A minibinder against a bacterial ATP-binding cassette domain

A phenylalanine on a surface loop is the landmark of this site on a bacterial ATP-binding cassette domain-containing protein. The site also takes in aliphatic side chains and several acidic ones, and the partner is an 80-residue helical minibinder. Nothing here is measured at the bench: structures and binding effects alike are computed predictions.

Target sequence: MSLLVIRDLVVRRGGKVVVDNLSLTLDAGRITSLIGPNGAGKSSLVLALGGVLPIESGVVELEGRSLAGKSPELIRAAGIAAVPEGHQVLSGLSVEDNLQAAGFQHSPRQIASIIDDVFGIFPELLERRNQKAGTMSGGQQQMLALGQALVARPKLILADEMSLGLAPLIVKRLMGVVAKLATQGTGILLIEQFTQIALQLANEVHVMARGRFRYSGVAQPLIDDPDILHKAYLA

Starting binder: NKRERKILKEILKHLEIILKVYKHIKDEEIEDIKIPDIKLIPPEEIEKMSDEELRKMIPKYYISNMVVPILFKLLMEEDE

Folding the sequences together gives this model.
């Protein structure tokens, strides 16, 4: 059964159609990668799924329930968590207090257990649980940003270029966590500038340009023939 | 409680910085983005909030703080 169903989605911003009659299905336990040039509509899609940009028309359903018109808070409570680029942490708070803030929907007993699970995934954060987040490296801050999303107990993670600007070893670490979360049943929409990583992890790939998909399918053809990807970017 | 007040104060500190940049951009380009009404709350008012008020306010402000980096990315895409 599909986790997220998008049918004929139109999103408009400032009079301009930025997502143009787009359809997409995301499945639990699978990684779908979204790649494409800047200005293609990738972030507009994320904002629409997050309840920030209104949906002009089309259907967006999580587990058969419409997300149309729901506030960002309700969408997060329904199971969609975004991980933005830029190491977004509350810099004056400890690692643990960042996770507490992200778990606002849970009871104190539930959040304590969930935070322990996050520390199991990221021992680096456990070691620094009382450290102010702002004093950590950018890679450690991005681990905390992913941890904040995990505290929401998400059904679907929107990873919006979360690896940008990070050293290759840190990128590999984060993508290993993403892959493990997928094997455990979490749906993943992975938006990345590192096309090779996005292609290597993906069960399905979409190339987006000018508000539309120009390629949809498995990653292997794009890996085998770079001209397919190049033509999709230019279409 | 004391932790919740600390959390809300820090979220509002981050939002203050972000909103200064956002207001500049919004005046020029972004009129249809659905962001919750964001009013900065003075620290003295936060000290007076009940636990119920804190639990109501933290989710709203936390989510607002998460949204703005995506908005900046969207604006950078349009400039290119």
């Amino acid at each position: 059964m599909s986790l997220l169903v998008i049918r004929d989605l139109v999103v408009r911003r400032g009079g301009k159609v930025v997502v143009d009659n787009l359809s997409l299905t995301l499945d639990a336990g699978r990684i779908t990668s979204l790649i494409g040039p800047n200005g293609a509509g990738k972030s507009s899609l994320v904002l629409a799924l997050g309840g920030v940009l209104p949906i002009e028309s089309g259907v967006v359903e999580l587990e058969g329930r419409s997300l149309a018109g729901k506030s960002p808070e309700l969408i997060r409570a329904a199971g969609i968590a975004a991980v933005p680029e830029g190491h977004q942490v509350l810099s004056g708070l400890s690692v643990e207090d960042n996770l507490q803030a992200a778990g606002f929907q849970h009871s104190p007993r539930q959040i304590a257990s969930i935070i322990d699970d996050v520390f199991g995934i990221f021992p680096e954060l456990l070691e620094r649980r009382n450290q102010k987040a702002g004093t950590m490296s950018g890679g450690q801050q991005q681990m905390l940003a992913l941890g904040q999303a995990l505290v929401a107990r998400p059904k679907l993670i929107l990873a919006d270029e979360m690896s940008l600007g990070l050293a290759p070893l840190i990128v590999k670490r984060l993508m290993g966590v993403v892959a493990k979360l997928a094997t455990q049943g979490t749906g993943i929409l992975l938006i990345e500038q590192f096309t090779q990583i996005a292609l290597q992890l993906a069960n399905e790939v979409h190339v987006m340009a000018r508000g539309r998909f120009r390629y949809s399918g498995v990653a292997q053809p794009l890996i085998d023939d770079p001209d397919i990807l190049h033509k999709a970017y230019l279409a | 409680n004391k932790r919740e007040r600390k959390i809300l104060k820090e979220i509002l500190k981050h939002l203050e910085i972000i909103l200064k940049v956002y207001k500049h951009i919004k005046d020029e380009e972004i009129e249809d983005i659905k962001i919750p009404d964001i009013k900065l709350i003075p620290p003295e008012e936060i000290e007076k909030m009940s636990d119920e008020e804190l639990r109501k306010m933290i989710p709203k402000y936390y989510i607002s703080n998460m949204v703005v980096p995506i908005l900046f990315k969207l604006l950078m895409e349009e400039d290119e």

At the start, the binder's first helix lies along target L90, L93 and A101. Its third helix runs from that phenylalanine, target F104, past L47 to D160 and E161. A script picks the edits, all in the binder. Each round is compared with the template, the best design so far, and edits carry forward only when they improve on it.

Round 1. Here P59Q with P69L raises predicted binding. Both sit in the third helix. Q59 trades the proline's contact with target F104 for Q105, while L69 stays against target Q88. Binder E4 and I7 take up F104 as Y62 and I63 leave it. Proline cannot donate a backbone hydrogen bond, so removing it may steady the helix, though neither edit is tested alone. Both enter the template.

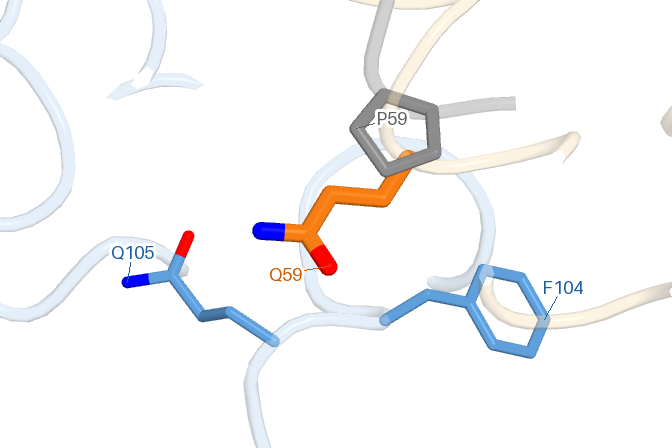
P59Q near target F104 and Q105, with the old side chain in gray, the new one in orange and target residues in blue. The close-ups each come from a single predicted structure, whose polar contacts are dashed; the text goes by what most predictions agree on, which may be fewer bonds.

Round 2. Variant K60I/I63A/V67M is annotated as affinity-enhancing in the prediction. On the third helix, I60 rests against target E73, which the lysine only grazed. The smaller A63 keeps target P72 and E73 but gives up R76, and M67 adds target G50 to V52 and P72. In the binder's loop, K34 gains a backbone hydrogen bond with target V52. Trimming one side chain and lengthening another may let the binder seat better. All three edits carry forward.

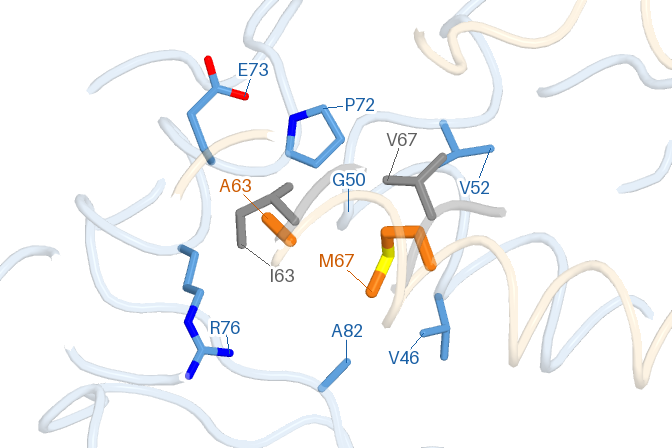
V67M and I63A among target G50, V52, P72, E73 and R76.

Round 3. Swapping in D32E and K73R should, by the model, leave an equally good binder. Loop residue 32 shifts its hydrogen bond from the backbone of target G14 to that of G15. In the third helix, K73 has a hydrogen bond to target S43 and salt bridges to E85, D160 and E161, whereas arginine merely leans on E85. The contacts do not explain why that loss costs nothing.

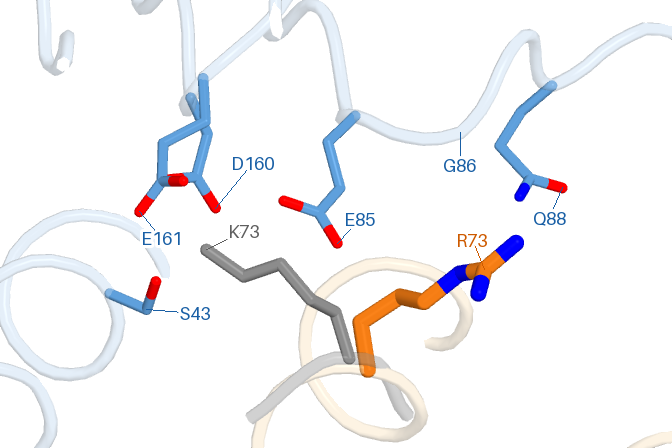
K73R near target S43, E85, D160 and E161.

Round 4. Honestly, the I60K/Y62F mutant looks like a wash for predicted binding. The restored lysine still meets target E73, which suggests isoleucine is not essential there. F62, also on the third helix, loses the tyrosine's hydrogen bond to target Q148, but stays against R76, A101 and A102 and adds L90. Nonpolar contact may make up for the hydroxyl.

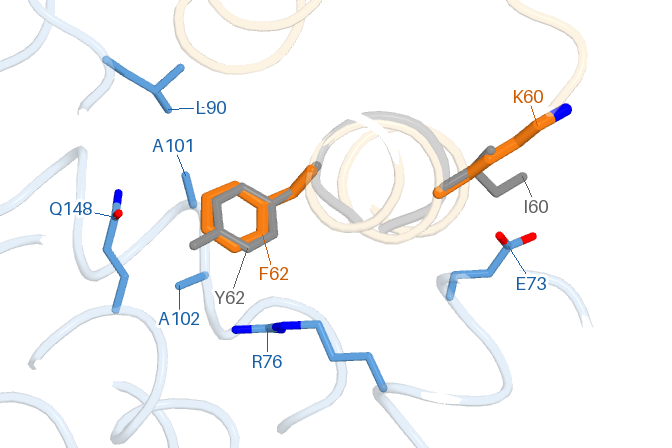
Y62F and I60K with target E73, R76, L90, A101, A102 and Q148.

Round 5. Here I33P, R55V and I60M together keep modelled binding steady. Proline in the loop drops target L53 and only brushes V52. V55, in the third helix, touches target F104 as arginine did, and M60 keeps target E73. Those two contacts seem to need only some hydrocarbon, which all these side chains supply.

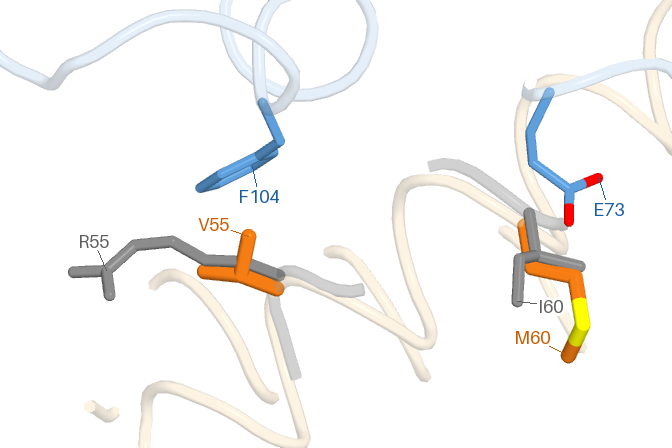
R55V and I60M beside target F104 and E73.

Round 6. Variant E4F/I58L/L71M is annotated as affinity-preserving by the computation. F4 in the first helix and L58 in the third both retain target F104. M71 reaches beyond target L47 to R13 and L53, while binder I33 loses L53. That looks more like an exchange of contacts than an addition.

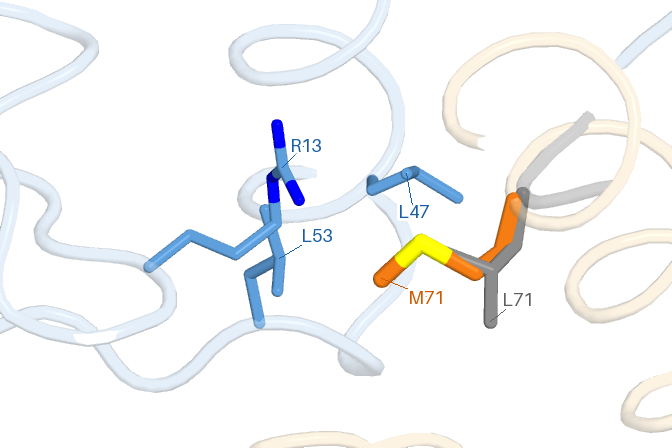
L71M with target R13, L47 and L53.

Round 7. Swapping in D32N, Q59L, M66L and K73R is expected to leave binding about as strong. N32 loses the hydrogen bond to target G14. L59 stays on target F104 and Q105 but cannot keep the glutamine's bond to the F104 backbone, and L66 holds target P84 as methionine did. R73 bridges to target E85 but again misses S43, D160 and E161. A positive charge near the acidic cluster may be enough, whatever its exact partners.

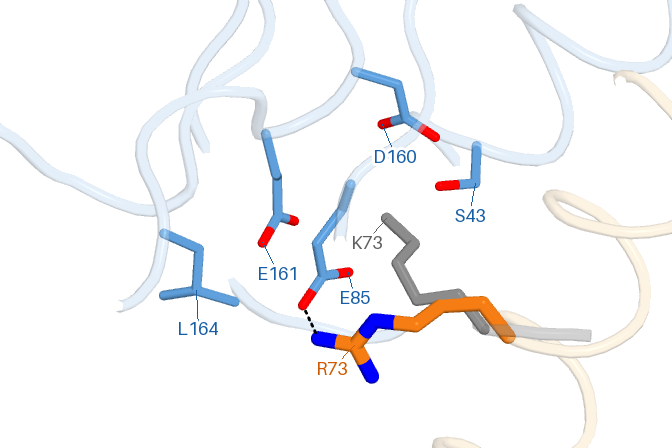
K73R beside target S43, E85, D160 and E161.

Round 8. The I33K/L71V mutant honestly looks like a wash in the model. K33 finds no stable partner in place of target L53, and binder K34 loses its backbone bond to target V52. The shorter V71 still reaches target L47. This stretch of the binder's loop appears forgiving, and the round 2 template stays.

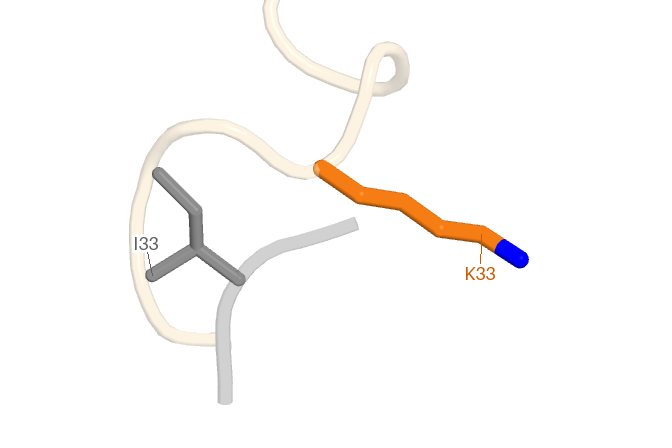
I33K, with the old binder laid onto the new pose and no target residue close enough to draw.

Round 9. Here E4Y, I11V, K34N and M66I together raise predicted binding. On the first helix, Y4 sets a ring against target F104 and V11 keeps target L90. N34 retains the backbone pairing with target V52 and adds a hydrogen bond to the backbone of G51, a job that suits a short amide. I66 moves from target P84 to A82, and binder Q59 lets go of F104. No edit is isolated, and the ring in E4F brought no gain with its round 6 companions. All four join the template.

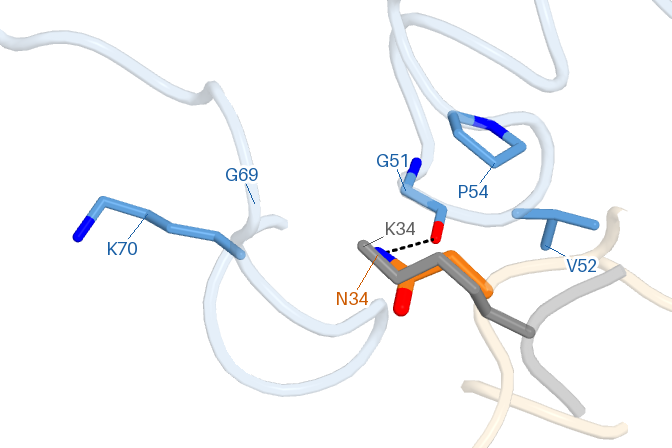
K34N alongside target G51, V52, P54, G69 and K70.

Round 10. Variant I33F/Y62F is annotated as affinity-preserving, again as a prediction. F33 spreads from target V52 onto R13 and L53. F62 keeps the tyrosine's neighbors and loses its hydrogen bond to target Q148. As in round 4, the hydroxyl seems dispensable.

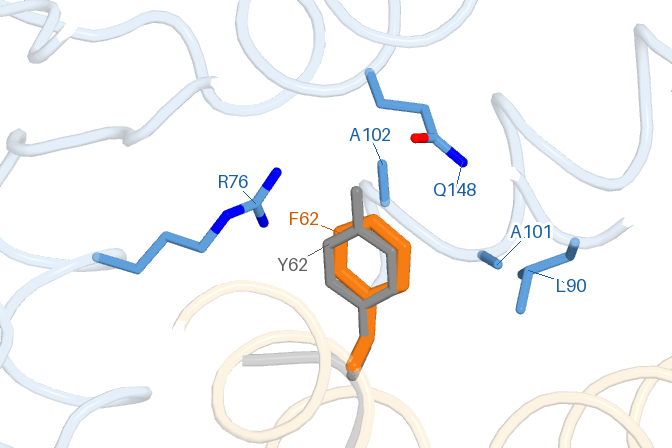
Y62F among target R76, L90, A101, A102 and Q148.

Round 11. Swapping in D32E and I33F leaves what is computed to be an equally good binder. The longer E32 reaches the backbone of target G14, and F33 again covers target R13, V52 and L53. The loop touches more for no benefit, perhaps because flexible residues pay a price for being held still.

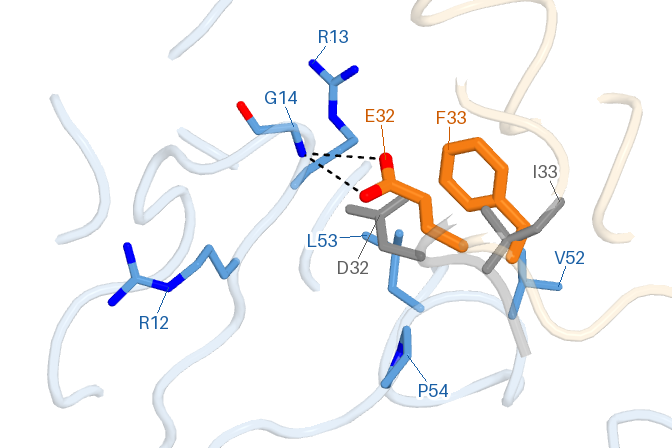
I33F and D32E near target R13, G14, V52, L53 and P54.

Round 12. Honestly, the R55L/I58V/I60A/L69F mutant looks like a step backward for predicted affinity. All four are on the third helix. L55 keeps target F104 but loses P108 and the hydrogen bond to the H106 backbone. V58 no longer reaches target A101, A60 hardly meets target E73, and F69 keeps the leucine's partners, target P84 and Q88. Thinner packing at 55, 58 and 60 is a plausible cause. Valine was tolerated at 55 in round 5, but on a template whose arginine touched only F104.

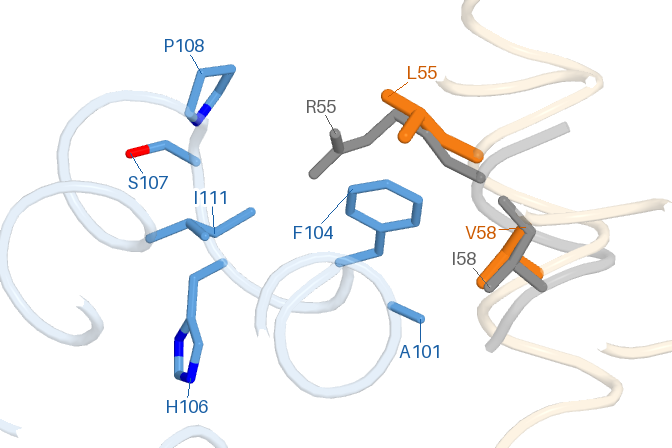
R55L and I58V with target A101, F104, H106 and P108.

Round 13. Here the set E10K, Q59H, I70M and K73P lowers modelled binding. On the first helix, K10 keeps target L93 but loses L90, G92 and the hydrogen bond to the G92 backbone. H59 gains target E73, R76 and F104, and M70 adds target A82 and D160. P73 forfeits the links to target S43, D160 and E161. Unlike arginine, proline removes the charge and may bend the helix, so it is a likely contributor, along with K10.

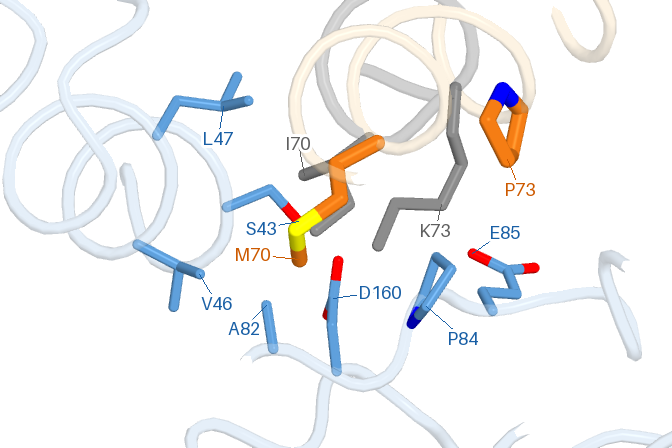
I70M and K73P with target S43, V46, L47, A82, P84, E85 and D160.

Round 14. Variant I33L/Q59N/Y62R is annotated as affinity-preserving in the model. L33 stays on target V52, and N59 touches target F104 as well as Q105. R62 keeps only target L90, abandoning R76, A101, A102 and Q148, though binder I66 picks up Q148. The contacts do not account for this tolerance, but evidently a ring is not required at 62.

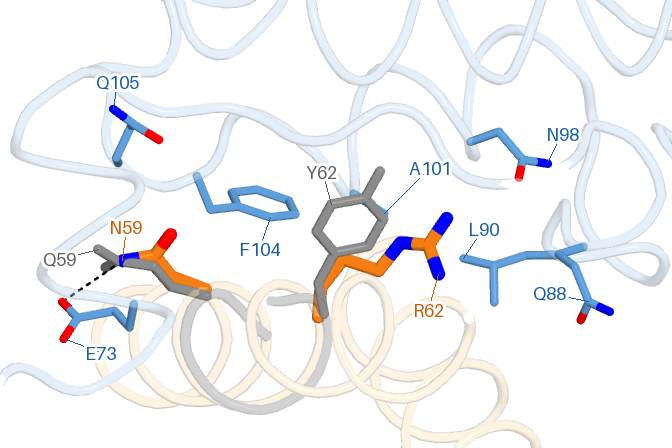
Y62R and Q59N near target E73, L90, A101, F104 and Q105.

Round 15. Swapping in I7V, E10D, I33L and Y62F is predicted to leave a weaker binder. V7 keeps target L93 and A101 but falls short of D97 and F104. D10 keeps the charge yet loses target L90 and G92, including the hydrogen bond. L33 holds target V52, and F62 again loses the bond to target Q148. Those last two edits have appeared in neutral rounds, so suspicion falls on the shortened first-helix side chains.

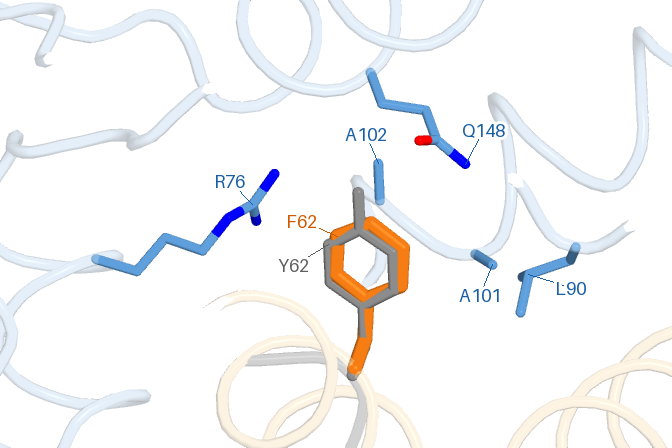
Y62F with target R76, L90, A101, A102 and Q148.

Round 16. Honestly, the H14S/L69Q/L74M mutant looks like a wash in computed binding. S14, on the first helix, nearly loses target L90. Q69 meets target P84 and Q88 as leucine did, and M74 adds target R13 to S43, S44 and L47. A polar side chain serves at 69, consistent with round 1 owing more to removing proline than to adding leucine.

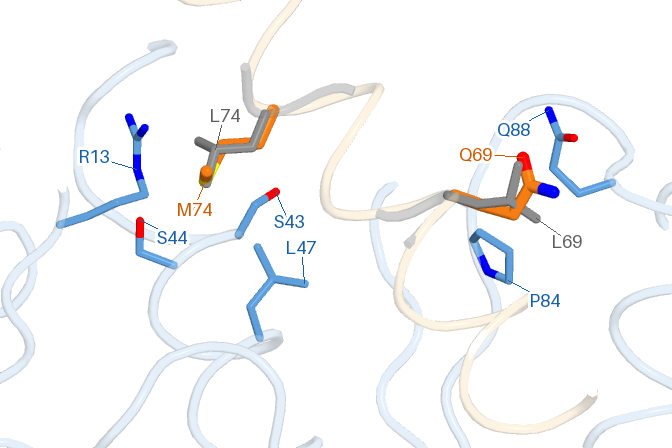
L74M and L69Q with target R13, S43, S44, L47, P84 and Q88.

The best design is the round 9 template, carrying E4Y, I11V, K34N, P59Q, K60I, I63A, M66I, V67M and P69L. It is predicted to bind far better than the start, with a confidently modelled interface.

Final binder: NKRYRKILKEVLKHLEIILKVYKHIKDEEIEDINIPDIKLIPPEEIEKMSDEELRKMIQIYYASNIMVLILFKLLMEEDE

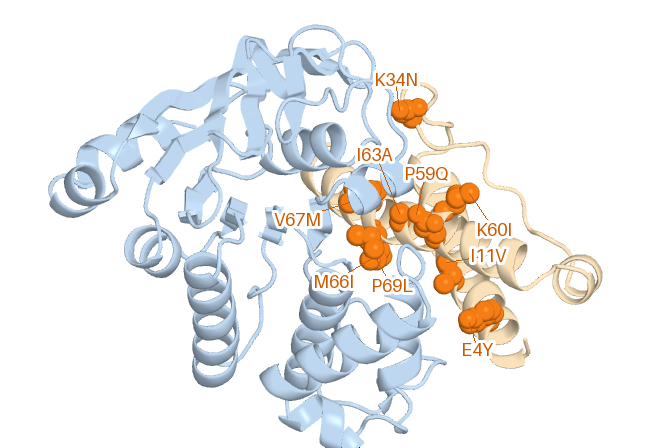
The whole final complex, with the target in pale blue, the binder in pale orange and side chains that differ from the start as orange spheres.

For this target, the predictions favor a proline-free third helix and good coverage of target A101 and F104. Binder I7 and I58 reach both, with Y4 beside F104 and R55 extending to the H106 backbone. Position 10 appears to need glutamate's length and hydrogen-bonding ability to reach target G92. Further along, the favored arrangement is a small residue at 63, nonpolar side chains at 66, 67, 70, 71 and 74 over target A82, V52 and L47, and asparagine at 34 against the backbone of target G51. Lysine or arginine suits 73, facing the target's acidic cluster.

Binder positions 32, 33 and 62 are permissive, and extra contacts from 32 and 33 bring no predicted gain. The changes to avoid, with the caveat that each was tried only in combination, are shortening 7 or 10, reversing the charge at 10, trimming 55, 58 and 60 together, and putting proline at 73.